The target was an acyl carrier protein from Desulfovibrionaceae: MQQKTPEEFLQFLADVLMYDEAPLAMQEPFPALVFDSTGKLMLAAAVEQEYGFSLSLDDLVSCRTPGEVYELINKRA

The starting binder was a nanobody, numbered here sequentially rather than by an antibody scheme: EVQLVESGGGLVQTGDSLRLSCAASGSDVSNGPMAWFRQAPGKQRELVARVLSSGDASYADFAKVRFTISRDTAKQTVYLQMSSLRPEDTAVYYCAVYVSGRRYWGQGTQVTVSS

Modelled complex:
């Protein structure tokens, strides 16, 4: 699978998390209501579908920004 | 082909309740997260609520008390129960699903709340 660019990854997150109100940024924290437990589960499901590996809530709890999620995914891909 | 069809909108009075439905068809829609959005005249579309196939849900702050999202996976249908409606809730309400790498949208259903 091709690695997403940072811009492609941010759009992937917006689509998965159903968040269109403001642009996400790699180095800024997720909006509080966007990356709650439901959002983490939505992201984990989409990552499994897109990349073929499983993320747990524990994996995502340590991530505060889109950039941290990006690095986590890229490390495991 | 993924298709989403919203229904249940209409003209109601302040304080009324209304239930919106969104029927989904197409491959793999039962597995994707679904959401309701709304767009009032002259404003940007905003998230109302999200729900997973498991039934886990989250809500925008304005919706947490008055709105409930739910899902019947067997019928591939998502609902939005709205109560204590206010004129500020007047908007076109859209259903969305994330499936197979993209987000799909319905055509929307109009909700109008009069004073």
């Amino acid at each position: 699978m091709q690695q997403k660019t940072p811009e492609e990854f941010l759009q992937f997150l917006a689509d998965v998390l159903m968040y269109d109100e403001a642009p996400l940024a790699m180095q800024e924290p997720f909006p509080a209501l966007v990356f709650d437990s439901t959002g983490k589960l939505m992201l984990a499901a989409a990552v499994e579908q897109e990349y073929g590996f499983s993320l747990s809530l524990d994996d995502l709890v340590s991530c505060r920004t889109p950039g941290e999620v990006y690095e986590l995914i890229n490390k495991r891909a | 082909e993924v298709q989403l069809v919203e229904s249940g909108g209409g003209l109601v009075q302040t304080g009324d309740s209304l239930r919106l439905s969104c029927a989904a068809s197409g491959s793999d829609v039962s597995n994707g997260p679904m959401a309701w959005f709304r767009q009032a005249p002259g404003k940007q579309r905003e998230l109302v609520a999200r729900v997973l196939s498991s039934g886990d849900a989250s809500y925008a702050d304005f919706a947490k008390v008055r709105f409930t999202i739910s899902r019947d996976t067997a019928k591939q249908t998502v609902y939005l129960q709205m109560s204590s409606l206010r004129p500020e809730d007047t908007a076109v309400y859209y259903c969305a699903v994330y499936v197979s790498g993209r987000r799909y949208w319905g055509q929307g259903t109009q909700v109008t709340v009069s004073s």

The site combined a hydrophobic patch (target Val16, Met18, Leu41 and Met42) with polar Thr38 and acidic Asp15, Asp20 and Asp36. All structures and outcomes below were computed, not measured. Replaced residues always belong to the binder, and their contacts to the target.

## Step 1: Positions 52, 98 and 103

The replacements were leucine 52 to isoleucine, tyrosine 98 to arginine and arginine 103 to leucine. Leu52 had touched Thr38, Leu41 and Met42, Tyr98 had rested on Asp15 and Val16, and Arg103 had formed salt bridges with Asp15 and Asp20. This binder was predicted to stick far worse than the starting design. No reliable pose emerged, possibly because both aromatic packing and salt bridges were removed.

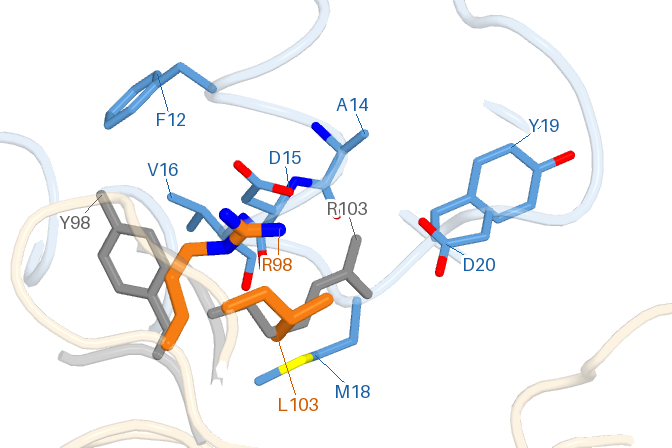
Tyrosine 98 to arginine and arginine 103 to leucine are overlaid on the earlier pose, old side chains gray and new orange, with target Asp15, Val16 and Asp20 blue. Each close-up shows one of several predicted models, with close polar atoms joined by dashes; the discussion ignores those that don't recur across predictions.

## Step 2: Positions 33, 98 and 103

Proline 33 to leucine, at a contact with Met42, accompanied tyrosine 98 to leucine and arginine 103 to methionine, both beside Asp15. Predicted binding dropped sharply. The binder could not be placed confidently, perhaps because hydrophobic side chains offered the target's aspartates no countercharge.

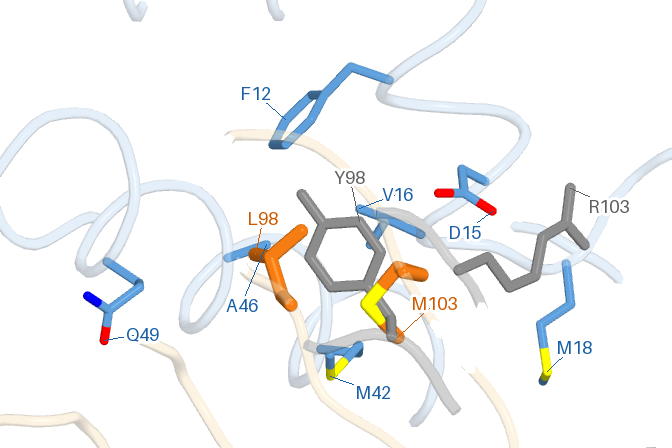
Arginine 103 to methionine and tyrosine 98 to leucine appear with target Asp15, Val16 and Met18.

## Step 3: Positions 52 and 98

Leucine 52 to valine shortened a contact with Leu41 and Met42, while tyrosine 98 to lysine removed the ring lying against Val16. The pair was a large loss for computed binding. The pose became uncertain even with binder Arg103 intact, suggesting that packing also mattered.

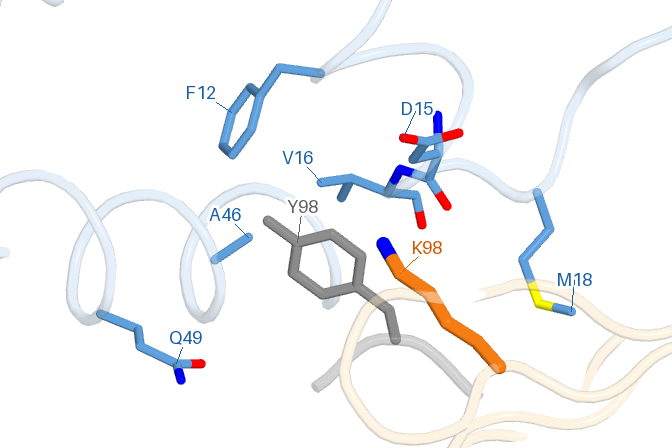
Tyrosine 98 to lysine appears with target Asp15 and Val16.

## Step 4: Positions 50 and 96

Next came arginine 50 to methionine and alanine 96 to tyrosine. Arg50 had paired with Asp36 and hydrogen-bonded to the backbone of Leu17, Leu33 and Val34; Ala96 had grazed Met18. This binder was expected to stick about as well as the starting design, which remained the current lead. In a different pose, Met50 touched Val16 and Met42, and Tyr96 covered Met18, Thr38 and Met42. New packing may have offset the lost polar bonds.

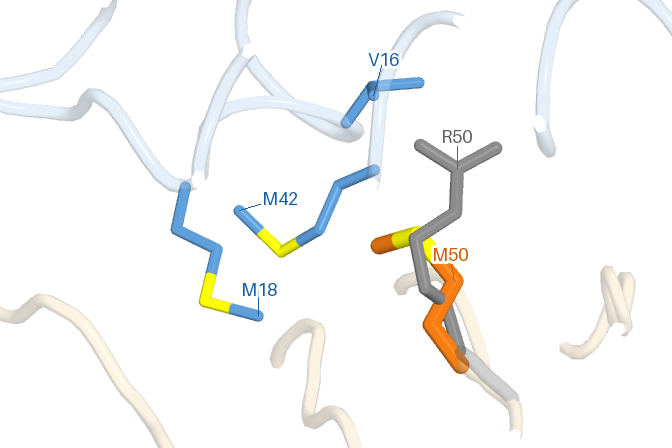
Arginine 50 to methionine appears with target Val16 and Met42, the old binder overlaid on the new pose.

## Step 5: Positions 33 and 56

Proline 33 to histidine was paired with aspartate 56 to serine. Pro33 had rested on Met42, and Asp56 had brushed Thr38 and Leu41. Predicted binding rose, making this the current lead. His33 kept Met42, reached Met18 and hydrogen-bonded to the Val16 backbone, which proline cannot do. Binder Ala96 also settled against Met18, while Ser56 only skimmed Thr38. Histidine plausibly helped, but so might removing a negative charge near an acidic target.

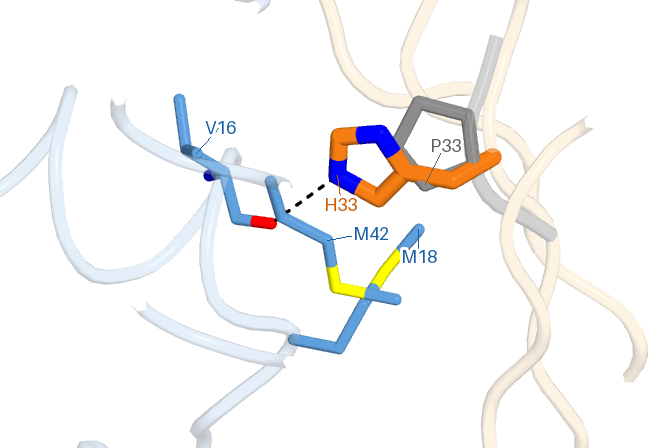
Proline 33 to histidine appears with target Val16, Met18 and Met42.

## Step 6: Positions 97 and 98

Valine 97 to isoleucine came with tyrosine 98 to lysine. Val97 had scarcely reached Met18, whereas Tyr98 had lain against Asp15, Val16 and Ala46. The combination was a heavy loss for modelled binding. No dependable pose remained, as with every earlier removal of Tyr98, implicating the missing ring.

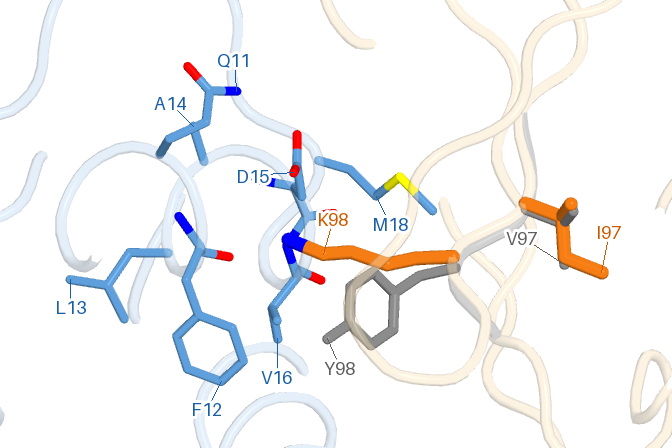
Tyrosine 98 to lysine and valine 97 to isoleucine are overlaid on the earlier pose near target Asp15, Val16 and Met18.

## Step 7: Positions 58 and 101

Serine 58 to asparagine altered a contact with Thr38, and glycine 101 to arginine a faint one with Glu50. This binder was predicted to stick about as well as the current lead and was not kept. Asn58 added a hydrogen bond to Asp36, and Arg101 bonded to the Gln49 backbone and paired with Glu50, but binder Tyr98 lost Ala46. The new bonds may only have repaid the cost of displacing water.

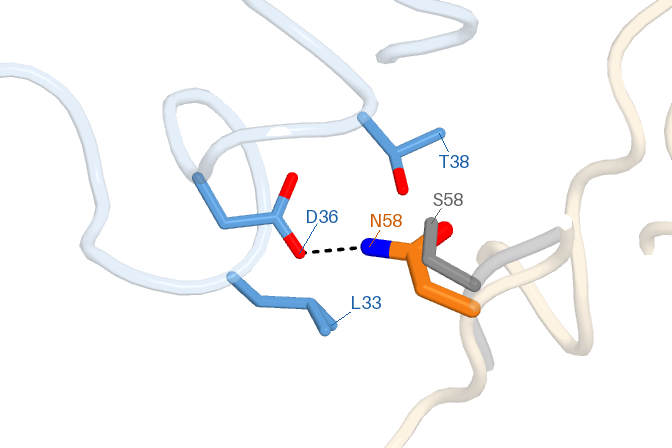
Serine 58 to asparagine appears with target Asp36 and Thr38.

## Step 8: Positions 32 and 50

Glycine 32 to alanine changed a residue without steady contacts, while arginine 50 to lysine changed the partner of Asp36. Computed binding stayed level, and neither was adopted. Ala32 remained unengaged. Lys50 kept the salt bridge and the Leu33 backbone bond but lost those to Leu17 and Val34, suggesting that lysine could cover arginine's main role.

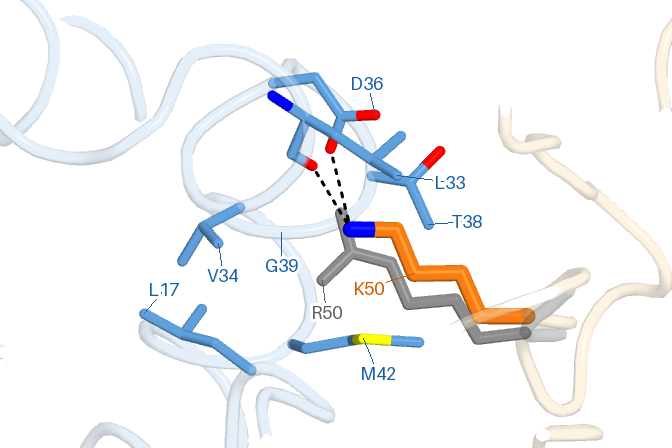
Arginine 50 to lysine appears with target Leu33, Asp36 and Met42.

## Step 9: Positions 58 and 100

Serine 58 to leucine and serine 100 to alanine replaced residues that had touched Thr38 and grazed Gln49, respectively. Together they were a large loss for predicted binding. No trustworthy pose was found; leucine may have suited the polar surface around target Asp36 poorly.

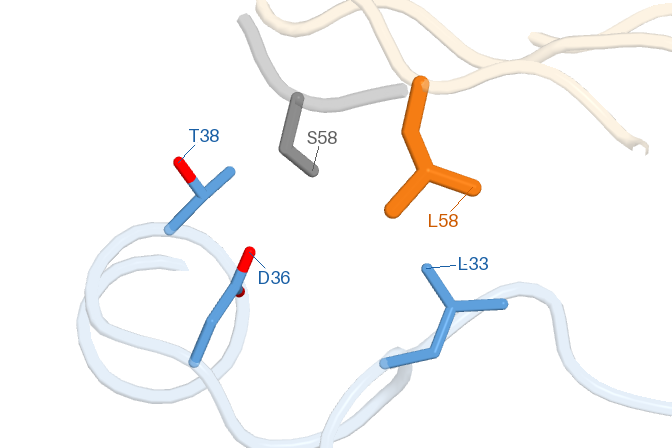
Serine 58 to leucine appears with target Leu33, Asp36 and Thr38.

## Step 10: Positions 52, 56 and 58

Leucine 52 to threonine, serine 56 to threonine and serine 58 to lysine all changed neighbours of target Thr38. This binder was expected to stick about as well as the current lead, which stood. Lys58 paired with Asp36, but Thr52 retained only Met42, and binder Arg50 lost its bonds to Leu33 and Val34. Gains and losses apparently cancelled.

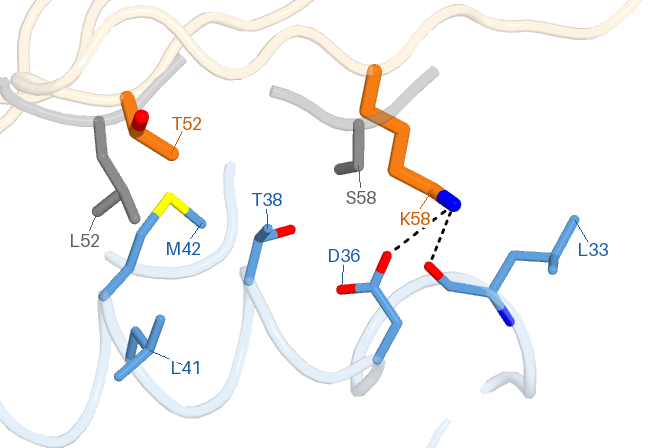
Leucine 52 to threonine and serine 58 to lysine appear with target Asp36, Thr38 and Met42.

## Step 11: Positions 57 and 101

Alanine 57 to serine and glycine 101 to valine altered light contacts with Thr38 and Glu50, respectively. Modelled binding dropped. Ser57 added nothing, while Val101 pressed against Glu50, perhaps shielding that carboxylate from water without the compensating charge arginine had offered.

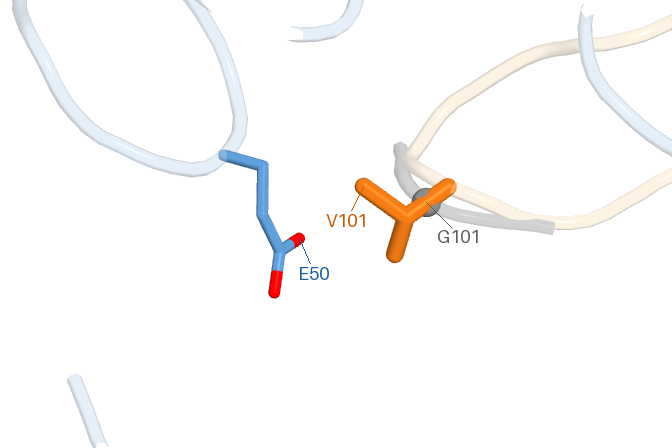
Glycine 101 to valine appears with target Glu50.

## Step 12: Positions 50, 56 and 100

Arginine 50 to phenylalanine removed the partner of Asp36, while serine 56 to glutamine and serine 100 to tyrosine enlarged residues grazing Thr38 and Gln49. The set was a severe loss for computed binding. The pose shifted, with Phe50 against Thr38, Leu41 and Met42, and binder His33 off Met18. Unlike in step 4, new packing apparently failed to make up for arginine's polar bonds.

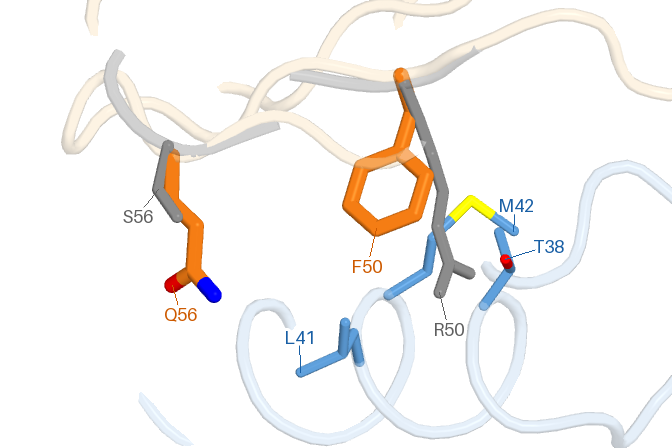
Arginine 50 to phenylalanine and serine 56 to glutamine appear with target Thr38, Leu41 and Met42, the old binder overlaid on the new pose.

## Step 13: Positions 59 and 103

Tyrosine 59 to isoleucine accompanied arginine 103 to valine. Tyr59 had merely brushed Leu33, whereas Arg103 had engaged Asp15, Asp20, Met18 and the Ala14 backbone. This binder was predicted to stick far worse than the current lead. Its placement was unresolved, most likely because valine lacks arginine's reach and charge.

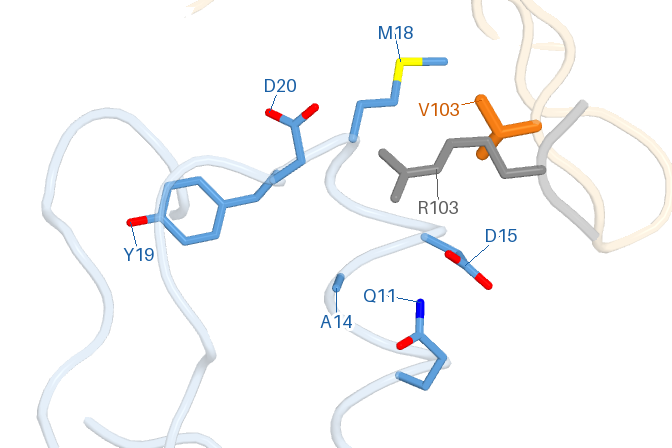
Arginine 103 to valine appears with target Asp15, Met18 and Asp20.

## Step 14: Positions 28, 29 and 50

Aspartate 28 to asparagine and valine 29 to isoleucine, at positions without steady contacts, joined arginine 50 to lysine opposite Asp36. Predicted binding rose, and all three entered the current lead. Lys50 kept the salt bridge and touched Thr38 and Met42, without arginine's backbone bonds. Binder Gln44 reached Glu21, and binder Arg103 bonded to the Tyr19 backbone. These contacts had also appeared in step 8, so they do not explain the gain. Asn28 and Ile29 stayed unengaged, although shedding negative charge may have eased long-range repulsion.

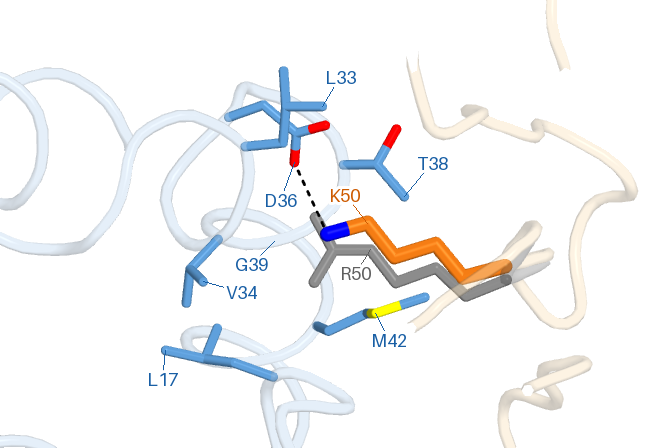
Arginine 50 to lysine appears with target Asp36, Thr38 and Met42.

## Step 15: Positions 34 and 52

Methionine 34 to leucine came with leucine 52 to isoleucine. Met34 had skimmed Met18, and Leu52 had covered Thr38, Leu41 and Met42. The pair was a gain for modelled binding and was carried forward. Ile52 kept Leu41 and Met42, while Thr38 now hydrogen-bonded to binder Ser56. Binder Lys50 gained Met18 and the Leu17 backbone, though Leu34 hardly touched the target. Either replacement may have seated these neighbours better.

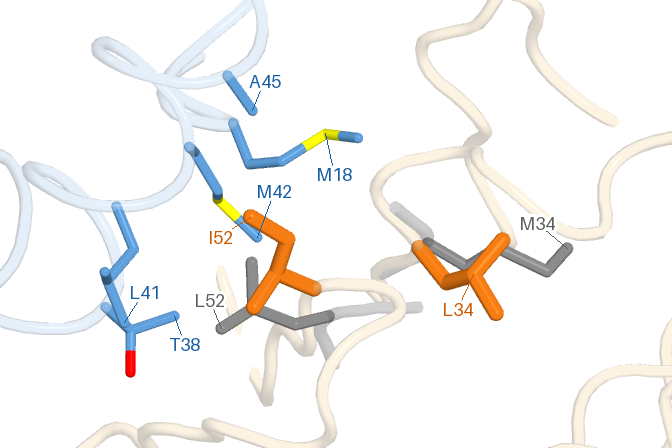
Leucine 52 to isoleucine and methionine 34 to leucine appear with target Met18, Leu41 and Met42.

## Step 16: Positions 35 and 100

Alanine 35 to leucine enlarged a residue lying against Met18, and serine 100 to leucine one grazing Gln49. This binder was expected to stick far worse than the current lead. No convincing pose formed, possibly because Leu35 crowded the space occupied by target Met18.

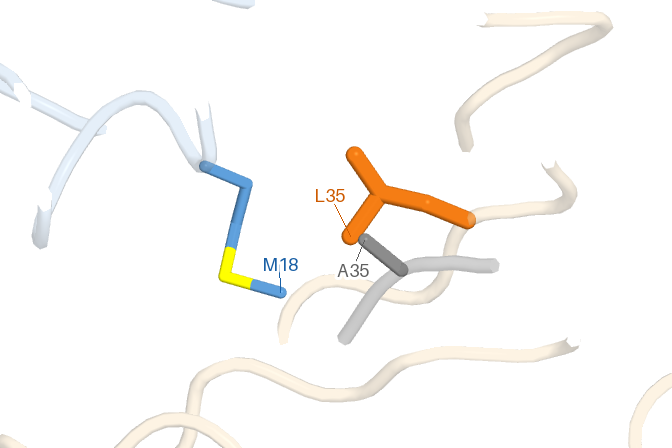
Alanine 35 to leucine appears with target Met18.

## Step 17: Positions 58 and 103

Serine 58 to glycine removed a hydroxyl bonded to Asp36, and arginine 103 to glutamine neutralized the partner of Asp15 and Asp20. Computed binding dropped steeply. The pose was uncertain, consistent with a need for charge at 103, although losing serine may have contributed.

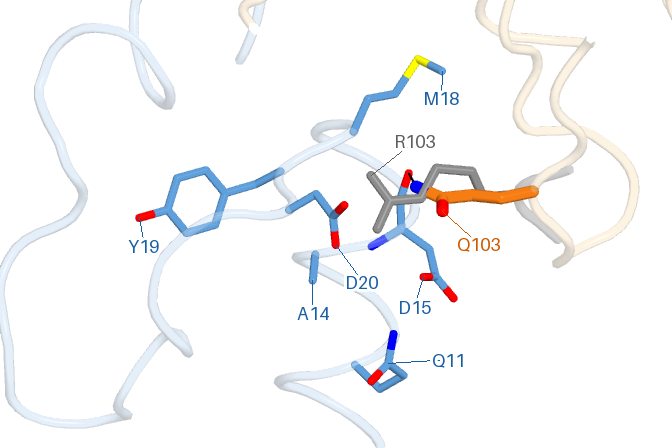
Arginine 103 to glutamine appears with target Asp15 and Asp20.

## The resulting design

The best design came from step 15: EVQLVESGGGLVQTGDSLRLSCAASGSNISNGHLAWFRQAPGKQRELVAKVISSGSASYADFAKVRFTISRDTAKQTVYLQMSSLRPEDTAVYYCAVYVSGRRYWGQGTQVTVSS

It carried Asn28, Ile29, His33, Leu34, Lys50, Ile52 and Ser56, and was predicted to bind far better than the start, with a confidently modelled interface.

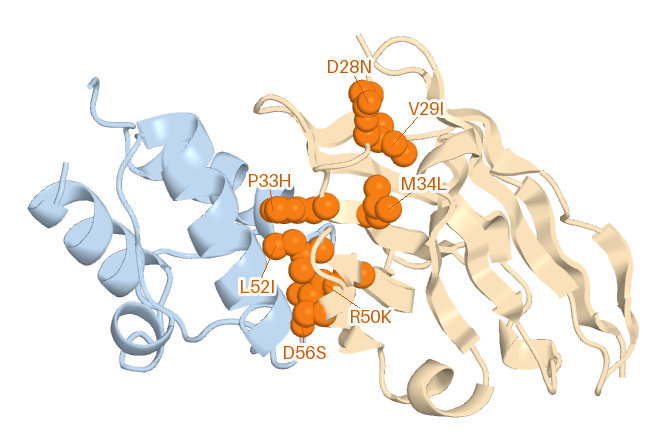
The final complex has the target pale blue, the binder pale orange and the changed side chains as orange spheres.

For this target, the predictions favored hydrophobic packing flanked by positive charges: binder Arg103 against target Asp15 and Asp20, and lysine or arginine at 50 against Asp36. The packing came from binder Tyr98 on Val16, small Ala35 beside Met18, His33 on Met42, and Ile52 over Leu41 and Met42. Serines at binder positions 56 and 58 supplied hydrogen bonds to Thr38 and Asp36.

Because replacements came in groups, each individual preference remains an inference. The predictions favored fewer acidic residues on the binder, and argued against removing Tyr98 or Arg103, enlarging Ala35, or placing phenylalanine at 50, leucine at 58 or valine at 101.